Biochemist: How does a binder grip a surface where greasy side chains lie among charged and polar ones? That is the problem posed by this site on a DUF2867 domain-containing protein from Betaproteobacteria.

The target sequence is: MLVERTVFLSCSPQKCFAEVQTPRLLLHIARPLVRFAPIEPKVLPERWEQKEYLVSVRIFGLLPMGRQWVNISGRDRSNEFGRFYVELRDNGRGTLMSKRDHLITIQASGQGCSYSDRVEVRAGLLTPLVWAFAWFFYRHRQRRWEHLVANGFAYGQP

The starting nanobody is: EVQLVESGGGLVQAGGSLRLFCAASGFSVGVYSISWLRQAPGKRREWVALIRYDGTIKYADSVKDRFTISRDNAKNTVSLQMNSLKPEDTAIYFCARGKFLSSLESEEDAEYWGQGTQVTVSS

Computed backbone of the complex, before any changes:
Amino acid sequence: MLVERTVFLSCSPQKCFAEVQTPRLLLHIARPLVRFAPIEPKVLPERWEQKEYLVSVRIFGLLPMGRQWVNISGRDRSNEFGRFYVELRDNGRGTLMSKRDHLITIQASGQGCSYSDRVEVRAGLLTPLVWAFAWFFYRHRQRRWEHLVANGFAYGQP
Amino acid sequence: EVQLVESGGGLVQAGGSLRLFCAASGFSVGVYSISWLRQAPGKRREWVALIRYDGTIKYADSVKDRFTISRDNAKNTVSLQMNSLKPEDTAIYFCARGKFLSSLESEEDAEYWGQGTQVTVSS
């Protein structure tokens, strides 16, 4: 089942591209709905590398939802579109989901950028429930993105 | 389709200044790590300066405070301003690009190279 949502961010596509490549951004925009904690490696890097990461997932910091692999890759499609256009893909799986295929698209748009989340999830018989939660979760993430951009990328205290 | 073309090399006296340009085609300089390397006669190629895809800038200690790397997204170029040049700065200077999402921290991480431009510093 598919969740797809696009938002305009009033920051440069280069800034958006740089920030999305950090675990710090992921943790920030997921709060408070979902909390991720590193398992392997024990400490997340400052920037994602092209390797697999294992994290634990908790809803509202309370309900454990198991573990999830994070597997990040990307494509530069700017030549095809004649403008800044990049894709980042997080193609992982976990305890509840046999497939989570997350495509982020960042492209130049006006004085800022267009940020898109496209997520396909499979969880067997639980797929409709996981889809419904993902529908809310990715809307929540994009609202947090907008607030972060509006406050000048103030992540708060480290 | 991907090309890197260096320019701005030449002969200059010690203490002088020179500005190198790396013109890129077939990709956006704003989403890749770009570095300048140099190779003096009889020596291995050495890293000089780097601008990462996230905007981070790094310099080799031998050129710190004398060289400045910058990126122009509108012109799709990366430049290297070289001040207070010394005879030991004499080398062929190369512009290199890493893979998408690569930091380009070593020569082996470079995917594309320019042909180089000669810089000669006379005493």
């Amino acid at each position: 089942m598919l969740v797809e949502r696009t938002v305009f961010l009033s920051c440069s596509p280069q800034k958006c591209f740089a920030e999305v490549q950090t675990p710090r951004l992921l943790l920030h925009i997921a709060r408070p709905l979902v909390r991720f904690a590193p398992i392997e490696p024990k400490v997340l890097p400052e920037r994602w590398e092209q390797k697999e990461y294992l994290v634990s997932v908790r809803i509202f910091g309370l309900l454990p939802m198991g573990r999830q692999w994070v597997n990040i890759s990307g494509r530069d499609r700017s030549n095809e579109f004649g403008r800044f256009y990049v894709e980042l893909r997080d193609n992982g799986r976990g305890t509840l989901m046999s497939k989570r295929d997350h495509l982020i698209t960042i492209q130049a748009s006006g004085q800022g950028c267009s940020y898109s989340d496209r997520v396909e999830v499979r969880a067997g018989l639980l797929t409709p429930l996981v889809w419904a939660f993902a529908w809310f979760f990715y809307r929540h993430r994009q609202r947090r993105w907008e607030h972060l951009v509006a406050n000048g990328f103030a992540y708060g205290q480290p | 389709e991907v090309q890197l073309v260096e320019s701005g090399g030449g002969l200059v006296q010690a203490g002088g200044s020179l500005r190198l340009f790396c013109a890129a085609s077939g990709f956006s300089v704003g989403v890749y790590s770009i570095s300048w390397l140099r190779q003096a006669p009889g020596k291995r190629r050495e890293w000089v300066a780097l601008i990462r895809y996230d905007g981070t800038i790094k310099y080799a200690d031998s050129v710190k405070d004398r060289f400045t790397i910058s990126r122009d997204n509108a012109k799709n170029t990366v430049s290297l301003q070289m001040n207070s040049l010394k005879p030991e700065d004499t080398a062929i200077y190369f512009c290199a690009r890493g893979k998408f999402l690569s930091s380009l921290e070593s020569e082996e991480d470079a995917e594309y190279w320019g042909q180089g431009t000669q810089v000669t510093v006379s005493s």

Structural biologist: It has to cover the hydrophobic parts while leaving polar groups with partners or water. All the structures and outcomes here are computed, not measured. Numbering runs sequentially along each chain, without an antibody scheme.

Biochemist: What does G26N do in the binder's CDR1?

Structural biologist: Predicted binding stays about the same. Both residues hydrogen-bond to target N79 through the backbone, which may be why the side chain matters little. The start remains the working design.

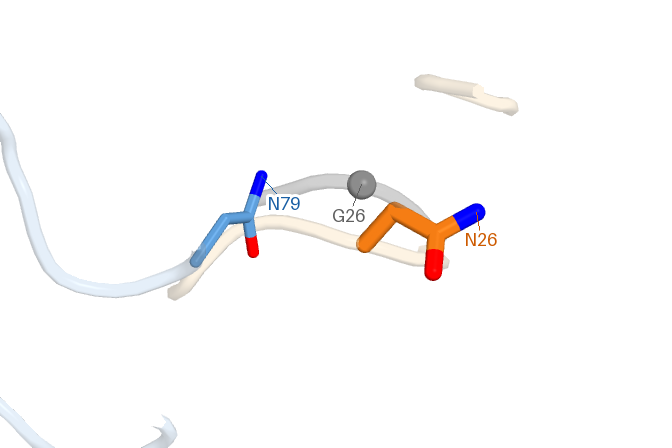
G26N is shown beside target N79, with the old side chain in gray, the new one in orange and target residues in blue. The close-ups each come from a single predicted structure, whose polar contacts are dashed; some don't hold up in repeat predictions, and the text doesn't count them.

Biochemist: And Y32R, in the same loop?

Structural biologist: That candidate is predicted to bind far worse. Binder Y32 lies against target D76 and hydrogen-bonds to it. Arginine might seem a natural partner for aspartate, but it has no reliable modelled position. Charge apparently cannot replace the ring's fit.

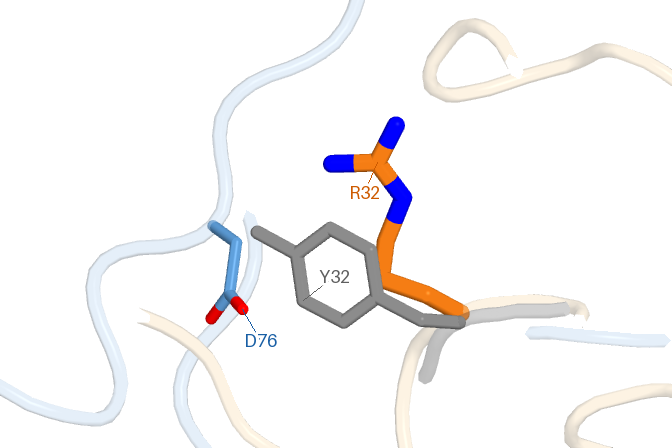
Y32R is shown with target D76.

Biochemist: What about Y53V in CDR2 with L101Y in CDR3?

Structural biologist: The pair is expected to hurt. Binder Y53 rests on target F17 and Q21, and binder L101 on target F17, S73 and L88. Neither replacement is placed with confidence, and I cannot separate shrinking one side chain from enlarging the other.

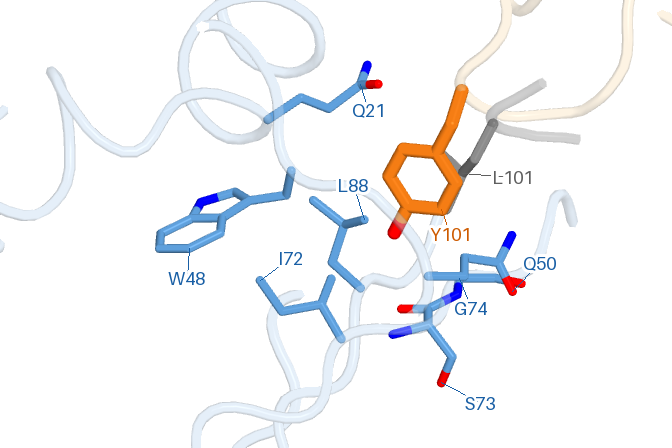
L101Y is shown among target residues including Q21, Q50, S73 and L88.

Biochemist: How does V31Y fare in CDR1?

Structural biologist: The modelled interaction gets much weaker. Valine nestles against target F17 and F84, a hydrophobic setting that suits it. Tyrosine's position is uncertain, but it may simply be too large.

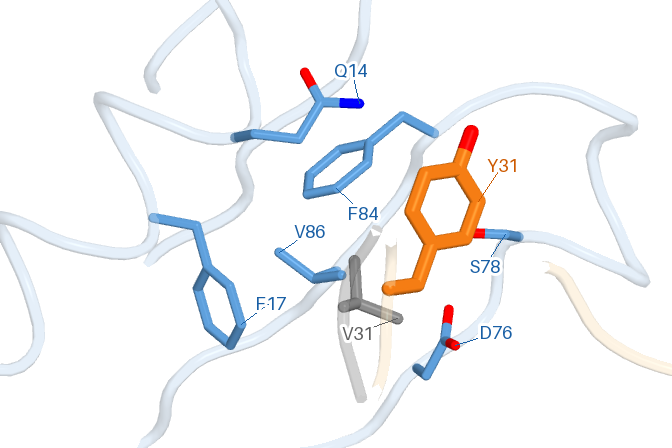
V31Y is shown with nearby target residues including F17, D76 and F84.

Biochemist: Suppose CDR3 takes K99G and L101G.

Structural biologist: Together they are predicted to weaken binding. Binder K99 has no stable target contact, whereas L101 supplies a hydrophobic side chain that glycine lacks. The glycines might also loosen the loop, though their arrangement is unresolved.

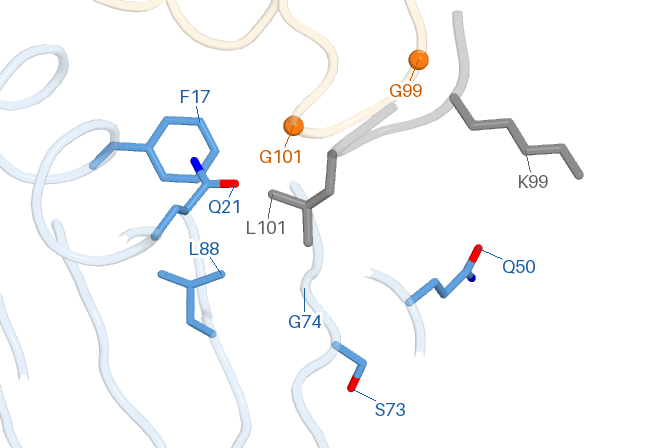
K99G and L101G are shown with target residues including F17, S73 and L88.

Biochemist: And L101G paired with V31I?

Structural biologist: This is expected to reduce affinity sharply. Both original side chains touch target F17, so packing around that ring may be disturbed from two sides. There is no dependable geometry for the replacements, and neither can take the blame alone.

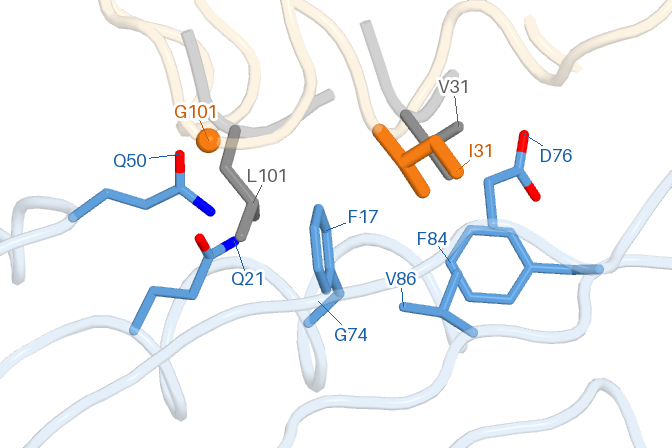
V31I and L101G are shown with target residues including F17, F84 and V86.

Biochemist: What happens with Y32N and, in CDR3, F100M?

Structural biologist: The candidate is predicted to bind worse. Binder F100 spreads across target F17, G74, R75, D76 and V86, with a backbone hydrogen bond to Q50. Both changes remove rings that lie against target D76. That could explain the loss, although the new contacts are unclear.

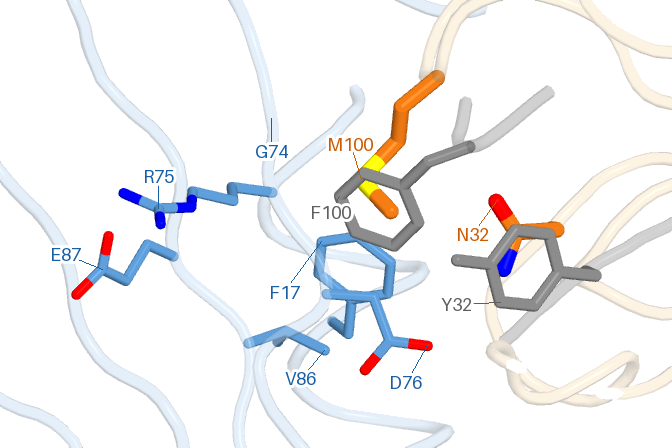
Y32N and F100M are shown with target residues including F17, D76 and V86.

Biochemist: How about F100S with T56D in CDR2?

Structural biologist: The modelled interaction gets weaker. Binder T56 only grazes target R47, and neither new residue settles clearly, so I cannot assume a salt bridge. Serine probably covers too little of the phenylalanine's patch, but aspartate may share the cost.

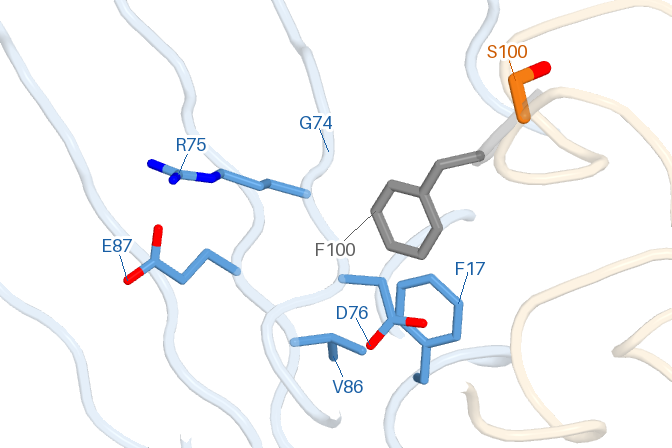
F100S is shown with target F17, G74, R75, D76, V86 and E87.

Biochemist: What does S28F do in CDR1?

Structural biologist: It is expected to enhance affinity. Serine has no lasting contact, while phenylalanine lies against target S78 and R83, plausibly using the hydrocarbon stretch of the arginine. Binder V31 also gains contact with target D76 and V86. This becomes the working design.

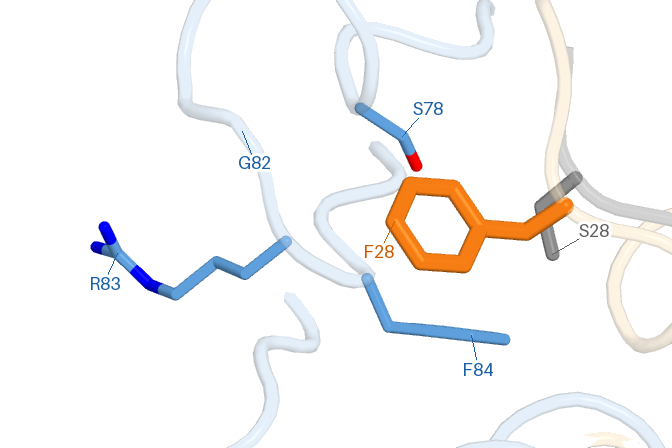
S28F is shown with target S78, G82, R83 and F84.

Biochemist: From there, what about G26Y with F28Y?

Structural biologist: Expected affinity is essentially unchanged. The backbone bond to target N79 persists, and binder Y28 adds target F84 to the phenylalanine's contacts. Meanwhile binder V31 trades target D76 and V86 for F17, so gains and losses may cancel. The working design keeps G26 and F28.

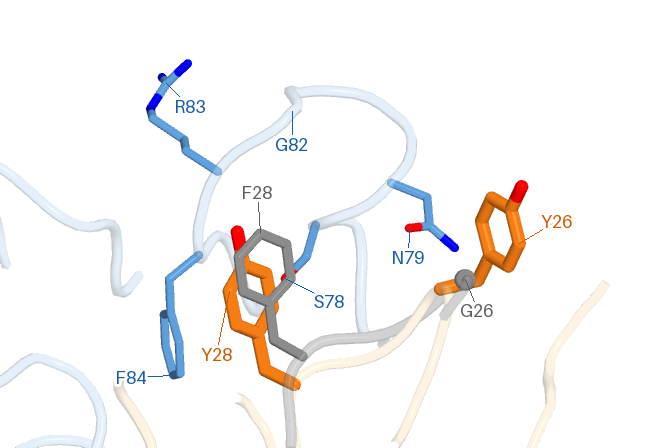
G26Y and F28Y are shown with target S78, N79, G82, R83 and F84.

Biochemist: And E105Y in CDR3?

Structural biologist: It is predicted to make little difference. Neither side chain engages the target consistently. Elsewhere, binder R52 replaces D54 in packing against target R47, and binder Y53 shifts from target Q21 to A18. The change is not kept.

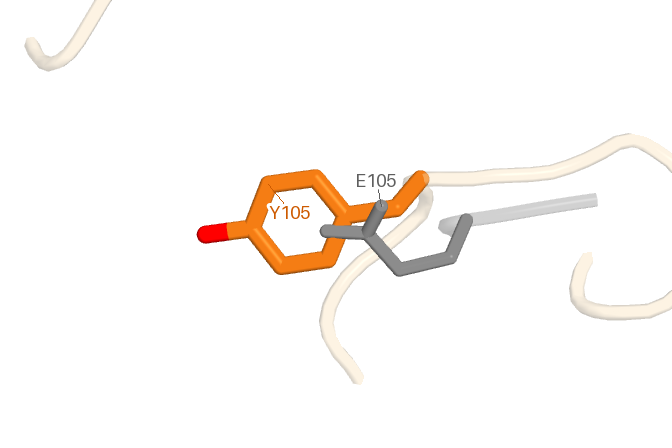
E105Y is shown with no target residue close enough to draw.

Biochemist: What comes of D54E in CDR2 with F100Q?

Structural biologist: They are expected to hurt badly. Binder D54 touches target A18 and forms a salt bridge with R47. Glutamate keeps the charge but lengthens the reach, while glutamine swaps a well-packed ring for a polar amide. Either could be costly, and neither can be positioned reliably.

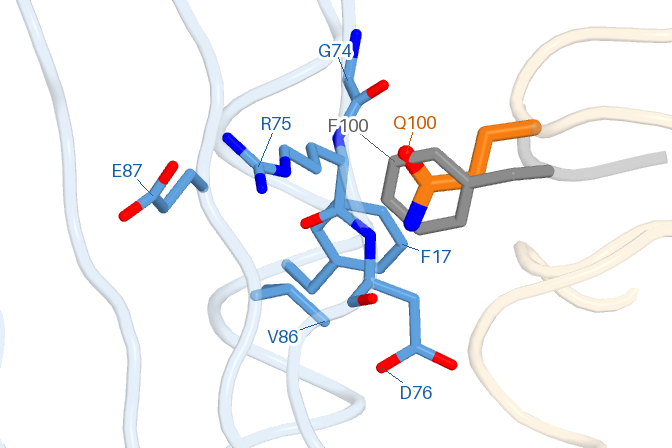
F100Q is shown with target residues including F17, R75, D76 and V86.

Biochemist: What about L101G with S103Y, both in CDR3?

Structural biologist: This candidate is predicted to bind better. Leucine's packing on target F17, Q50, S73 and L88 gives way to glycine's faint brush with F17, Q21 and R47. But binder Y103 leans on target R47, where serine had no steady partner. Binder Y53 gains a hydrogen bond to R47, the backbone of binder G30 bonds to target Q14, and binder R52 no longer holds its positive charge near R47.

Since the other candidates containing L101G fare worse, its effect may depend on context; perhaps here it lets the loop bring tyrosine into place. Both changes enter the working design.

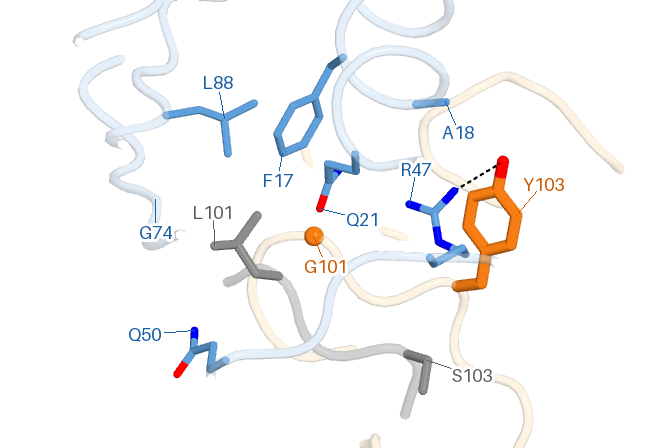
L101G and S103Y are shown with target residues including F17, Q21 and R47.

Biochemist: Back in CDR1, how do G30Y and Y32G fare?

Structural biologist: They are predicted to weaken binding greatly. Glycine removes the ring and hydroxyl facing target D76, and tyrosine might disturb the backbone bond to target Q14. The new geometry is uncertain, but the result agrees with Y32R in suggesting that binder Y32 matters.

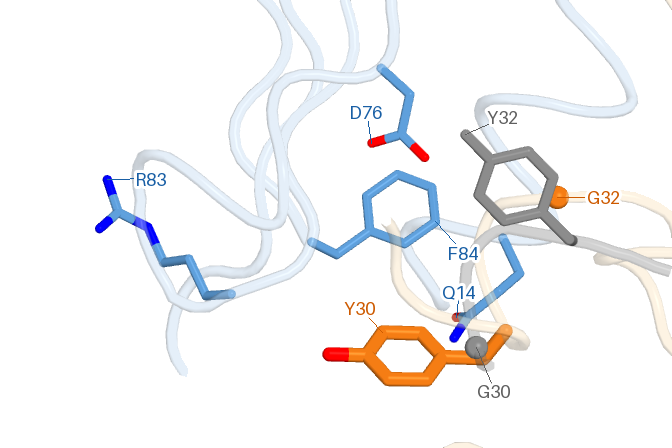
G30Y and Y32G are shown with target Q14, D76, R83 and F84.

Biochemist: And F28M with G30L?

Structural biologist: The modelled interaction gets stronger. Methionine retains the packing on target S78, G82 and R83, though not N79. Leucine preserves the backbone bond to target Q14 and reaches F84, while the backbone of binder G101 gains a hydrogen bond to target R47. Extra hydrophobic cover may explain the gain, but neither change is isolated. Both are kept.

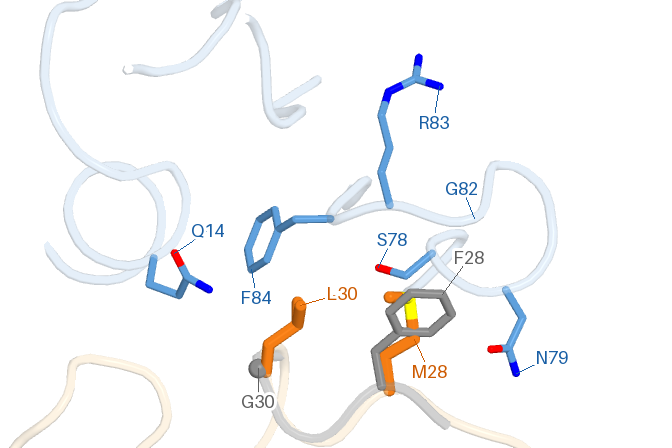
F28M and G30L are shown with target Q14, S78, N79, G82, R83 and F84.

Biochemist: Which candidate ranks highest overall?

Structural biologist: That one, which is predicted to bind far better than the start and differs from it by S28M, G30L, L101G and S103Y.

Its sequence is: EVQLVESGGGLVQAGGSLRLFCAASGFMVLVYSISWLRQAPGKRREWVALIRYDGTIKYADSVKDRFTISRDNAKNTVSLQMNSLKPEDTAIYFCARGKFGSYLESEEDAEYWGQGTQVTVSS

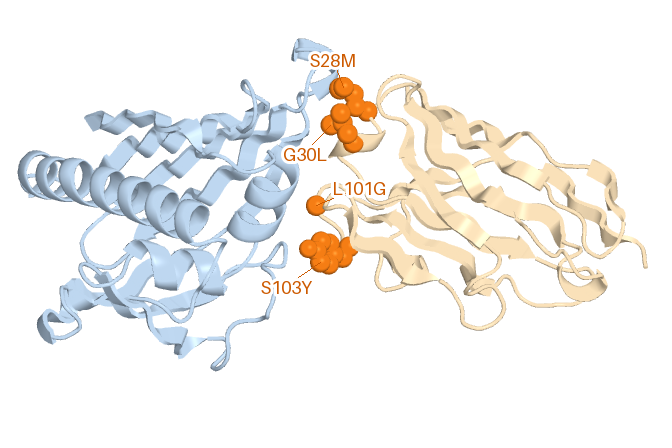
The whole final complex is shown with the target in pale blue, the binder in pale orange and side chains that differ from the start as orange spheres.

Biochemist: So what does this target want from a binder?

Structural biologist: In CDR1, the predictions favor hydrophobic side chains: M28 against target S78, G82 and R83, and L30 and a compact V31 against target F84. Binder Y32 offers target D76 both a ring and a hydrogen bond, while position 26 works through its backbone and is more tolerant.

In the other loops they favor aromatics: F100 over the patch around target F17 and V86, Y53 on target F17 and A18 with hydrogen bonds to Q21 and R47, and Y103, accompanied by G101, against target R47. They argue against a bulky ring at binder position 31, replacing Y32, or removing L101 without compensating contacts. Giving up the ring of F100 or Y53 also looks unfavorable, though that evidence comes only from paired changes.